Interviewer: The target is the molybdopterin synthase sulfur carrier subunit from Chloroflexota: MHLPAFCTPFGIIGGHQPPSRRVVLNITLRLFAGYRERVGQSVLELTMPDGATVGSVAQMVFERYPGLIGTPNALVIAVNQEYQQHDYALSDGDEVALIPPVSGGRDD

The starting nanobody, numbered sequentially along its chain, is: QVQLVESGGGLVQVGGSLRLSCVVSGSTFSTKMIGWYRQAPGKRREMVADIFDDGTQFYAGSVKGRFTISRDNAKKTSYLQMNNVKPEDTGVYYCRLWNGDYYWGQGTQVTVSS

Folding the sequences together gives this model.
Amino acid sequence: MHLPAFCTPFGIIGGHQPPSRRVVLNITLRLFAGYRERVGQSVLELTMPDGATVGSVAQMVFERYPGLIGTPNALVIAVNQEYQQHDYALSDGDEVALIPPVSGGRDD
Amino acid sequence: QVQLVESGGGLVQVGGSLRLSCVVSGSTFSTKMIGWYRQAPGKRREMVADIFDDGTQFYAGSVKGRFTISRDNAKKTSYLQMNNVKPEDTGVYYCRLWNGDYYWGQGTQVTVSS
């Protein structure tokens, strides 16, 4: 009996699956102020799945570093020195900066 | 007590230039992010530019290539150089400092006349 299709390397091995040329994106993350203090670094190198967005990075960062101020959805993110919406698709080698939200840090 | 005071606003003709200043007191400055935001009448306050402590700059797409943010750490001052201004640049410009919380200035009016 065969394993489930996704776990059947013998039947679909190599020849029929698309190449995994870009399984991951390499992203440079810039941090400053309270984010830098909480994380302990000013620059991180991240690996994100292909298809990752600005919002994906925000979610991942808050999952990896609990205690950052604000929420992932309220985070302001710049890509290559320009502000972007959370649905903006990232490319390999992008530089991403996390900017604390306009009003999030003043709320208790 | 942290205070931010904007200045340099005024009337400017379309295509003209204006330089805004924001002086910060009551806080260390050189390790802080500082930025500029603007609000047109009846609209939400929008981000214009930010500058990090390492000098890296970030801009809204609508102003990139026309506006330049800078800082002078010795004077605890940020500048926003506005070139080639457009009518949509009209509004009240606020500086903002991150220092454990966000601190805002009172704002300075910029009016672009045709």

Designer: Every structure, gain, loss and neutral result here is computed rather than measured.

Interviewer: The first step changes the binder's CDR2: D to R at position 54, T to N at position 56 and F to Q at position 58. What happens?

Designer: Predicted binding is reduced. Neither design is placed reliably on the target, so contacts cannot explain why. The starting design remains the parent, the best so far.

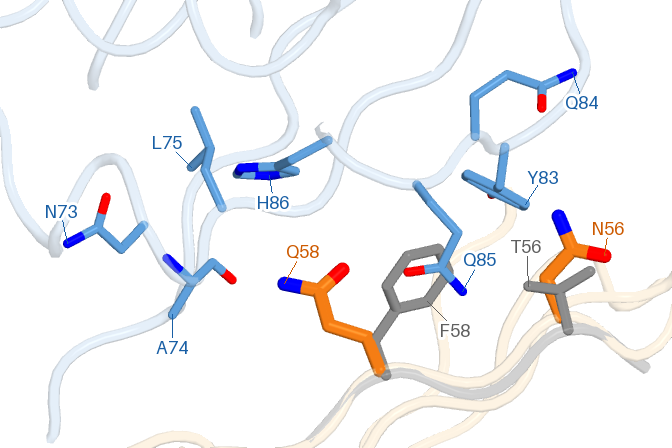
T to N at position 56 and F to Q at position 58 near target Y83 and Q84, with the old binder overlaid on the new pose, old side chains gray, new ones orange and target residues blue. Throughout, dashed lines are the polar contacts of just the one model drawn; the description keeps to bonds found in a majority of the models.

Interviewer: What about F to Y at position 58, with R to V at position 96 and D to S at position 101 in CDR3?

Designer: That ranks lower and is dropped. The binding arrangement is still uncertain, so no particular contact can be blamed.

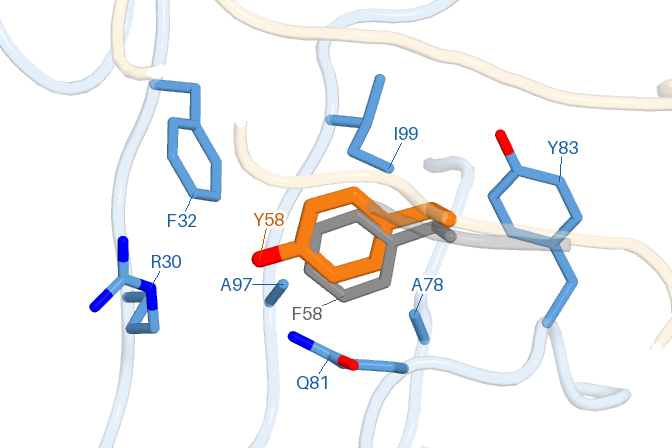
F to Y at position 58, with target F32, Y83 and I99.

Interviewer: And pairing F to Y at position 58 with D to P at position 54?

Designer: Another predicted loss, again without a dependable pose. Proline restricts the backbone and tyrosine adds a hydroxyl, but their effects cannot be separated.

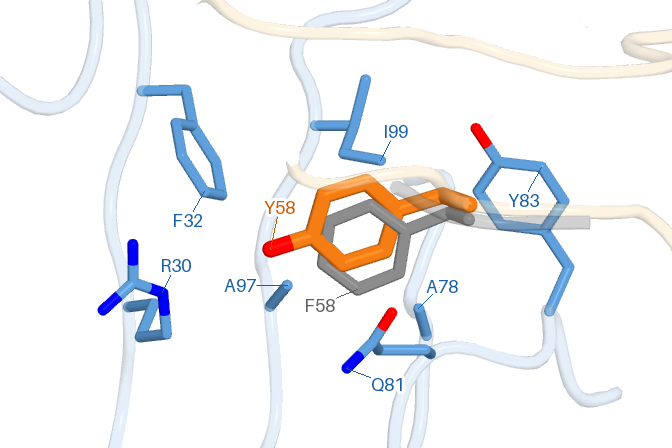
F to Y at position 58, near target R30, A78 and Q81.

Interviewer: Next come D to T at position 50, D to Y at position 53 and Y to Q at position 59.

Designer: This variant is less likely to bind, by the model. It removes two negative charges from CDR2, though no trustworthy interface shows whether that matters.

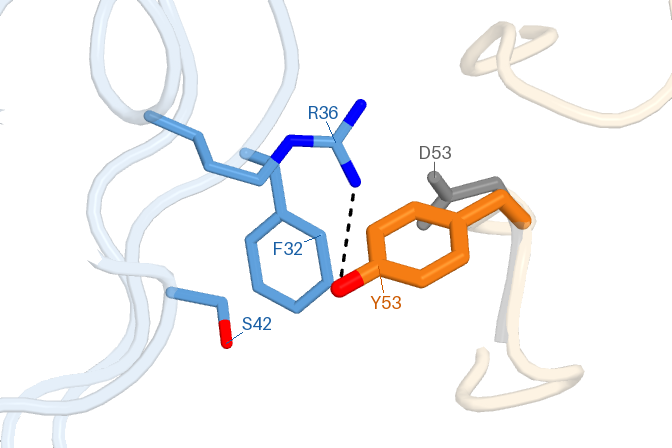
D to Y at position 53, with target F32, R36 and S42.

Interviewer: How about M to R at position 33 in CDR1, with N to D at position 99 and Y to D at position 102 in CDR3?

Designer: A large predicted gain, and this becomes the parent. A well-defined pose emerges, with binder R33 hydrogen bonding to the backbone of target P100. Binder D99 has no lasting contact, and D102 only grazes target V102. Arginine's long reach may anchor the complex, but no variant isolates it.

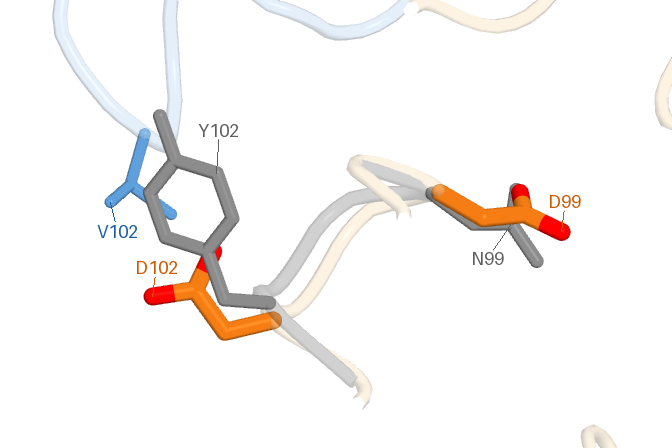
N to D at position 99 and Y to D at position 102 near target V102, with the old binder overlaid on the new pose.

Interviewer: Then K to Y at position 32, G to D at position 55 and D to S at position 101?

Designer: Predicted binding is improved, and all three carry forward. Binder K32 skimmed target D107, whereas Y32 skims target R36 and E37. Positions 55 and 101 make no consistent contact before or after. Binder R96 now rests against target V102, while binder F52 leaves target P100 and binder K64 leaves target Q81. These shifts offer no clear explanation.

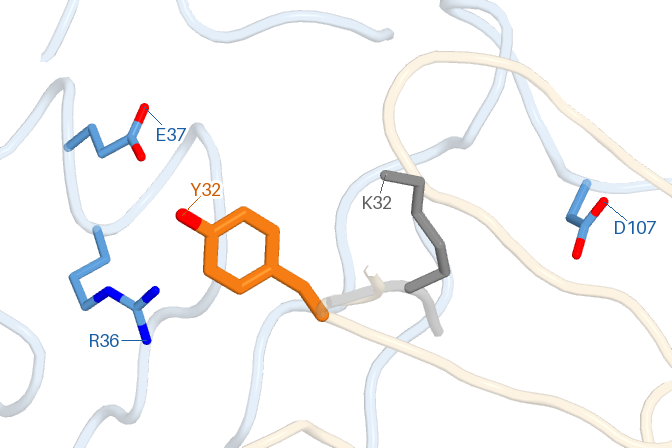
K to Y at position 32, with target R36, E37 and D107.

Interviewer: What follows from R to I at position 33, F to N at position 52 and Y to F at position 59?

Designer: They are predicted to be very damaging, and the pose moves. Binder I33 lies against target F32, A33 and P100, but cannot make arginine's hydrogen bond. Binder N52 keeps target F32 and loses I99. Binder F59 preserves the backbone hydrogen bonds to target Q81 and Y83, so the first two substitutions are likelier causes. New CDR3 contacts around target P100 apparently do not compensate.

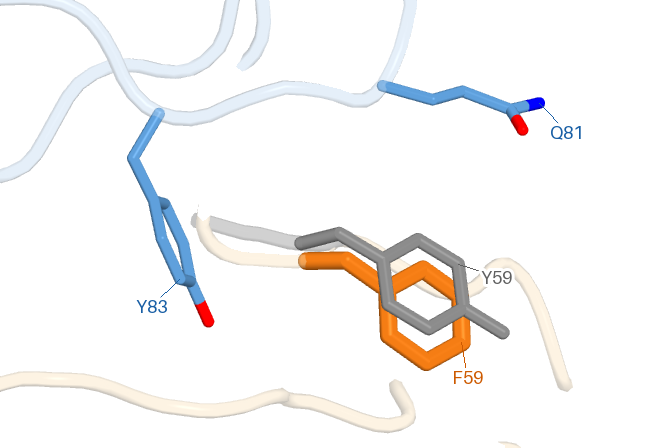
Y to F at position 59, with target Q81 and Y83.

Interviewer: And T to S at position 56 with Q to T at position 57?

Designer: That ranks far higher and is the new parent. Binder S56 still touches target F32 and adds a hydrogen bond to target R30. Binder T57 keeps the backbone hydrogen bond to target Q81 and also bonds to it through its side chain. Short hydroxyl-bearing residues seem to fit these polar partners, though the credit belongs to the pair.

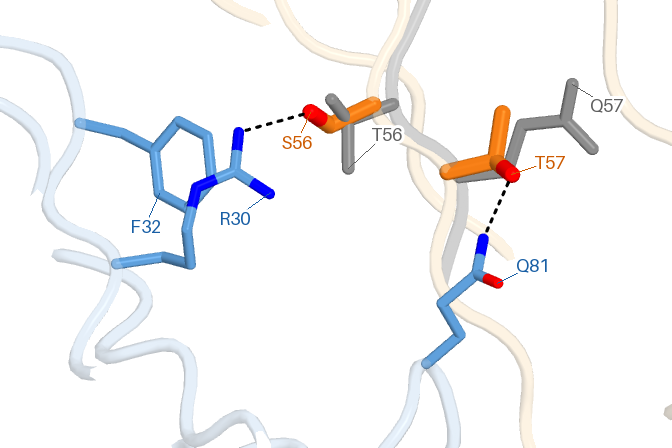
T to S at position 56 and Q to T at position 57, with target R30, F32 and Q81.

Interviewer: Now take R to Y at position 33, D to F at position 54 and F to L at position 58.

Designer: Predicted binding falls sharply, and no reliable pose survives. In the parent, binder R33 bonds to target P100, and binder D54 forms a salt bridge with target R30. Binder F58 covers a largely hydrophobic patch of target F32, A78, Q81, Y83, A97 and I99. Disturbing all three sites is probably too much.

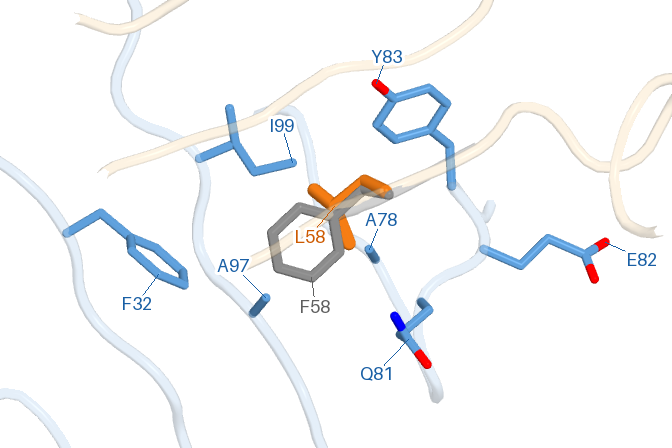
F to L at position 58, overlaid on the parent's pose near target F32, Y83 and I99.

Interviewer: What about Y to F at position 32 and F to L at position 52?

Designer: They are predicted to be tolerated, with no gain, so the parent stays. Position 32 gives up its contact with target A33, and binder L52 holds target F32 but not I99. Binder D54 picks up target F32, while binder T57 loses its side-chain bond to target Q81. Leucine may preserve enough hydrophobic surface at 52.

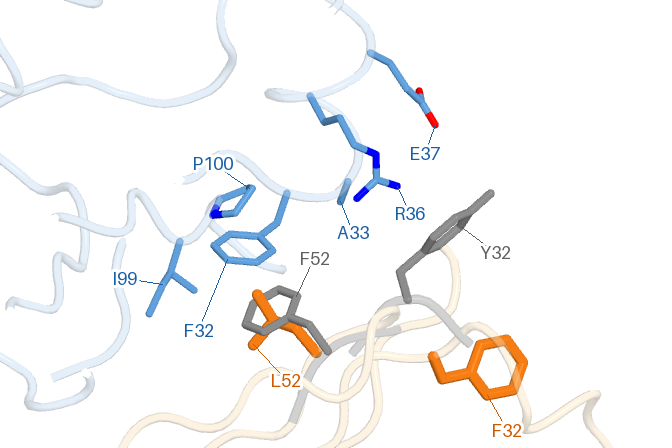
Y to F at position 32 and F to L at position 52, with target F32, A33 and I99.

Interviewer: And F to V at position 58, W to D at position 98 and D to Y at position 102?

Designer: Predicted binding is essentially unchanged, and the parent is kept. Binder V58 retains target A78, Q81 and Y83 and adds E82, but loses F32, A97 and I99. Binder S56 loses its contacts too. Binder D98 still meets target V102, as tryptophan did. Binder Y102 now spreads over target V102, G105, R106 and D107, bonding to the R106 backbone, and binder Y32 bonds to the backbone of target P100. These additions may offset the losses in CDR2.

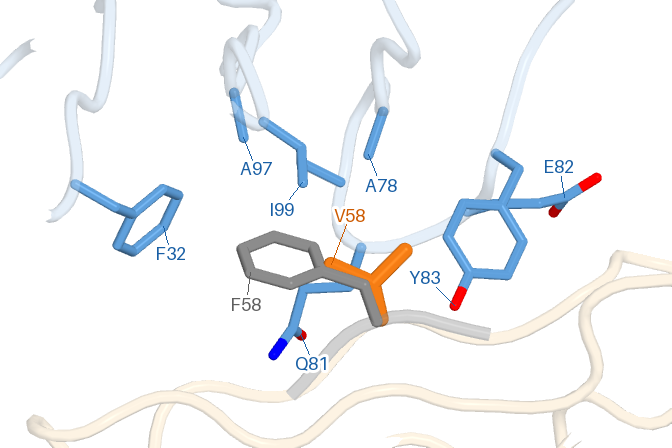
F to V at position 58, with target F32, A78, Y83 and I99.

Interviewer: How do F to W at position 58, Y to R at position 59 and W to L at position 98 fare?

Designer: They bring a large predicted loss and leave the pose uncertain. Tryptophan may crowd the patch that binder F58 occupies. Arginine could disturb the backbone pairing of binder Y59 with target Q81 and Y83. The effect of leucine, where binder W98 met target V102, cannot be separated.

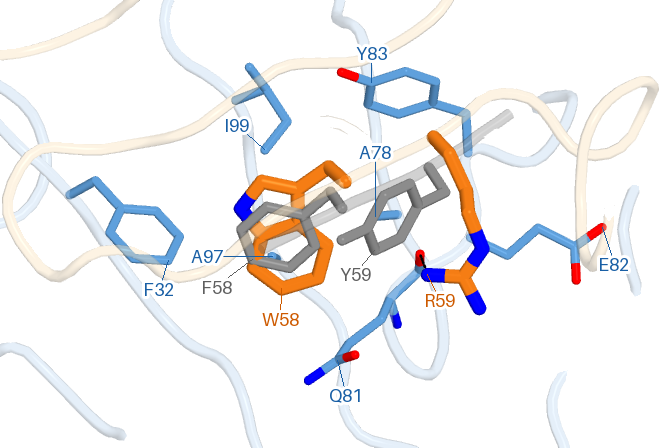
F to W at position 58 and Y to R at position 59, with target Q81, Y83 and I99.

Interviewer: Next are D to M at position 50, S to F at position 56 and W to L at position 98.

Designer: The variant ranks far lower, in a shifted pose. Binder D50 hydrogen bonded to target Y83, whereas M50 merely brushes target I99. Binder F56 contacts target R30, F32, Q81 and A97, but lacks serine's hydrogen bond. Binder L98 keeps target V102. Meanwhile, binder F58 loses target F32 and A97, and framework M47 loses target V76. The new ring at 56 may be displacing F58.

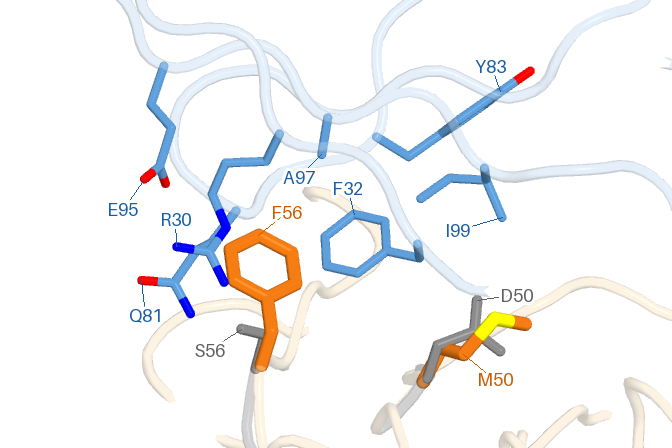
D to M at position 50 and S to F at position 56, with target R30, F32 and Y83.

Interviewer: What of D to N at position 50, F to S at position 52 and S to Q at position 56?

Designer: That is much less likely to bind, by the model, and has no settled pose. Serine removes the binder ring lying against target F32 and I99. The other substitutions alter the charge facing target Y83 and the reach toward target R30, so staying polar may not be enough.

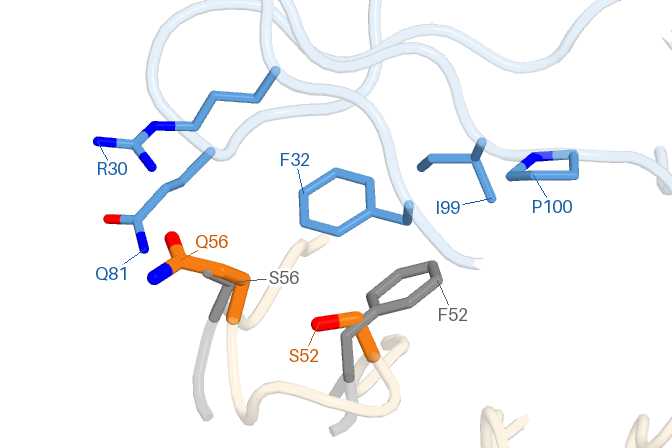
F to S at position 52 and S to Q at position 56, with target R30, F32 and I99.

Interviewer: And T to A at position 57 with W to S at position 98?

Designer: This ranks about level with the parent, which stays. Binder A57 loses the hydrogen bonds to target Q81, and binder S98 keeps only slight contact with target V102. Neither original side chain looks essential, which hints that S56 mattered more in the earlier paired gain.

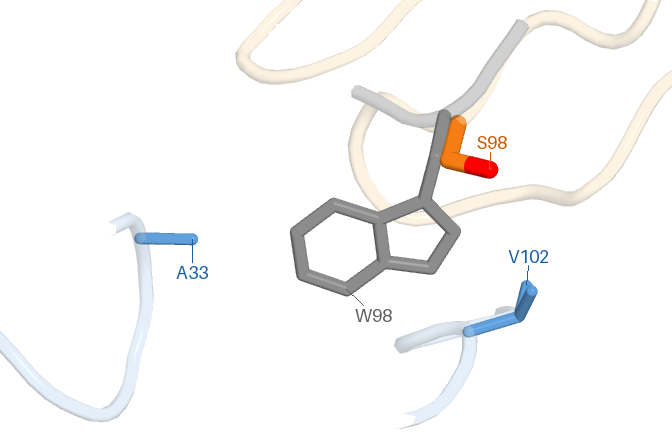
W to S at position 98, with target A33 and V102.

Interviewer: Then D to E at position 53, F to Y at position 58 and Y to T at position 59?

Designer: They are predicted to be strongly damaging, with no credible pose. Binder D53 formed a salt bridge with target R36, and glutamate keeps the charge but changes the reach. Tyrosine's hydroxyl may suit the hydrophobic patch poorly, and threonine might unsettle the neighboring backbone pairing. Any of these could contribute.

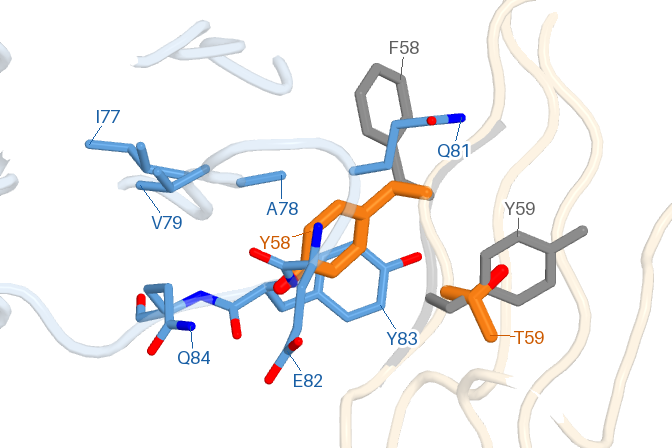
F to Y at position 58 and Y to T at position 59, overlaid on the parent's pose near target A78, Q81 and Y83.

Interviewer: How about D to S at position 53, S to N at position 56 and D to G at position 102?

Designer: Predicted binding is reduced. Binder S53 trades the salt bridge with target R36 for hydrogen bonds to target D107. Binder N56 keeps target F32 but loses the bond to R30, and binder D54 loses its R30 salt bridge. Binder G102 grazes target S103 instead of V102. Releasing both target arginines is the likeliest cause.

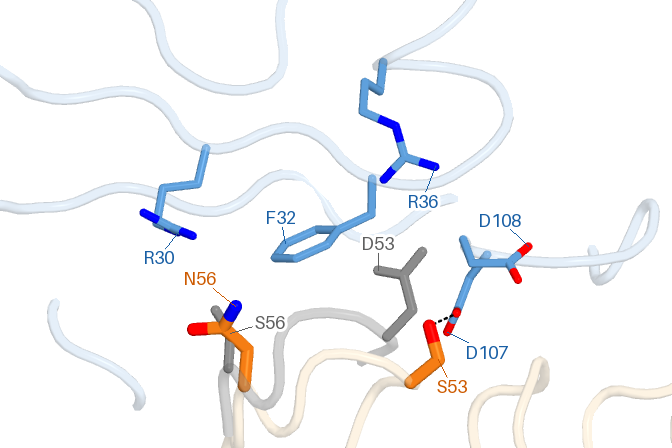
D to S at position 53 and S to N at position 56, with target R30, R36 and D107.

Interviewer: Which design is best overall?

Designer: The parent from step eight, which ranks far above the start and has a confidently modelled interface: QVQLVESGGGLVQVGGSLRLSCVVSGSTFSTYRIGWYRQAPGKRREMVADIFDDDSTFYAGSVKGRFTISRDNAKKTSYLQMNNVKPEDTGVYYCRLWDGSDYWGQGTQVTVSS

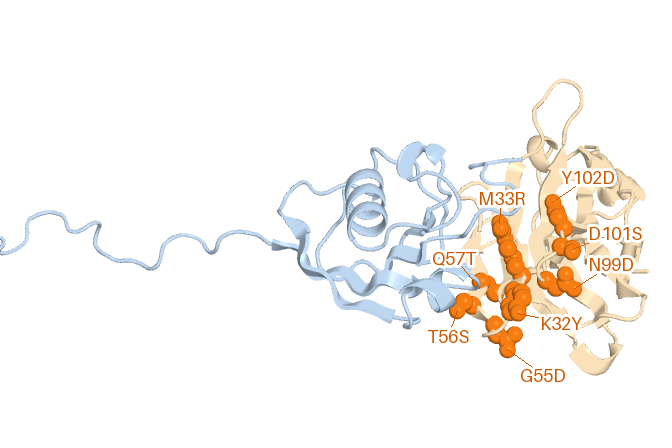
The final complex, with the target pale blue, the binder pale orange and side chains that differ from the start as orange spheres.

Interviewer: What does this target want from a binder?

Designer: The predictions favor an interface carried mainly by CDR2. Binder F58 and F52 supply hydrophobic side chains for the surface around target F32 and I99. Short acidic residues, binder D53 and D54, pair with target R36 and R30, and the small hydroxyl of binder S56 also engages R30. Binder D50 and the backbone of Y59 hold target Y83, with Y59 also bonding to Q81. In CDR1, R33 provides a long hydrogen-bond donor for the backbone of target P100.

Binder positions 32, 57 and 98 look more forgiving, and L52 and V58 are tolerated in certain combinations. The predictions argue against replacing R33 or the aspartates at 50, 53 and 54, enlarging position 56, or putting small polar residues at 52 or bigger rings at 58. Since the substitutions always come in groups, each preference remains an inference.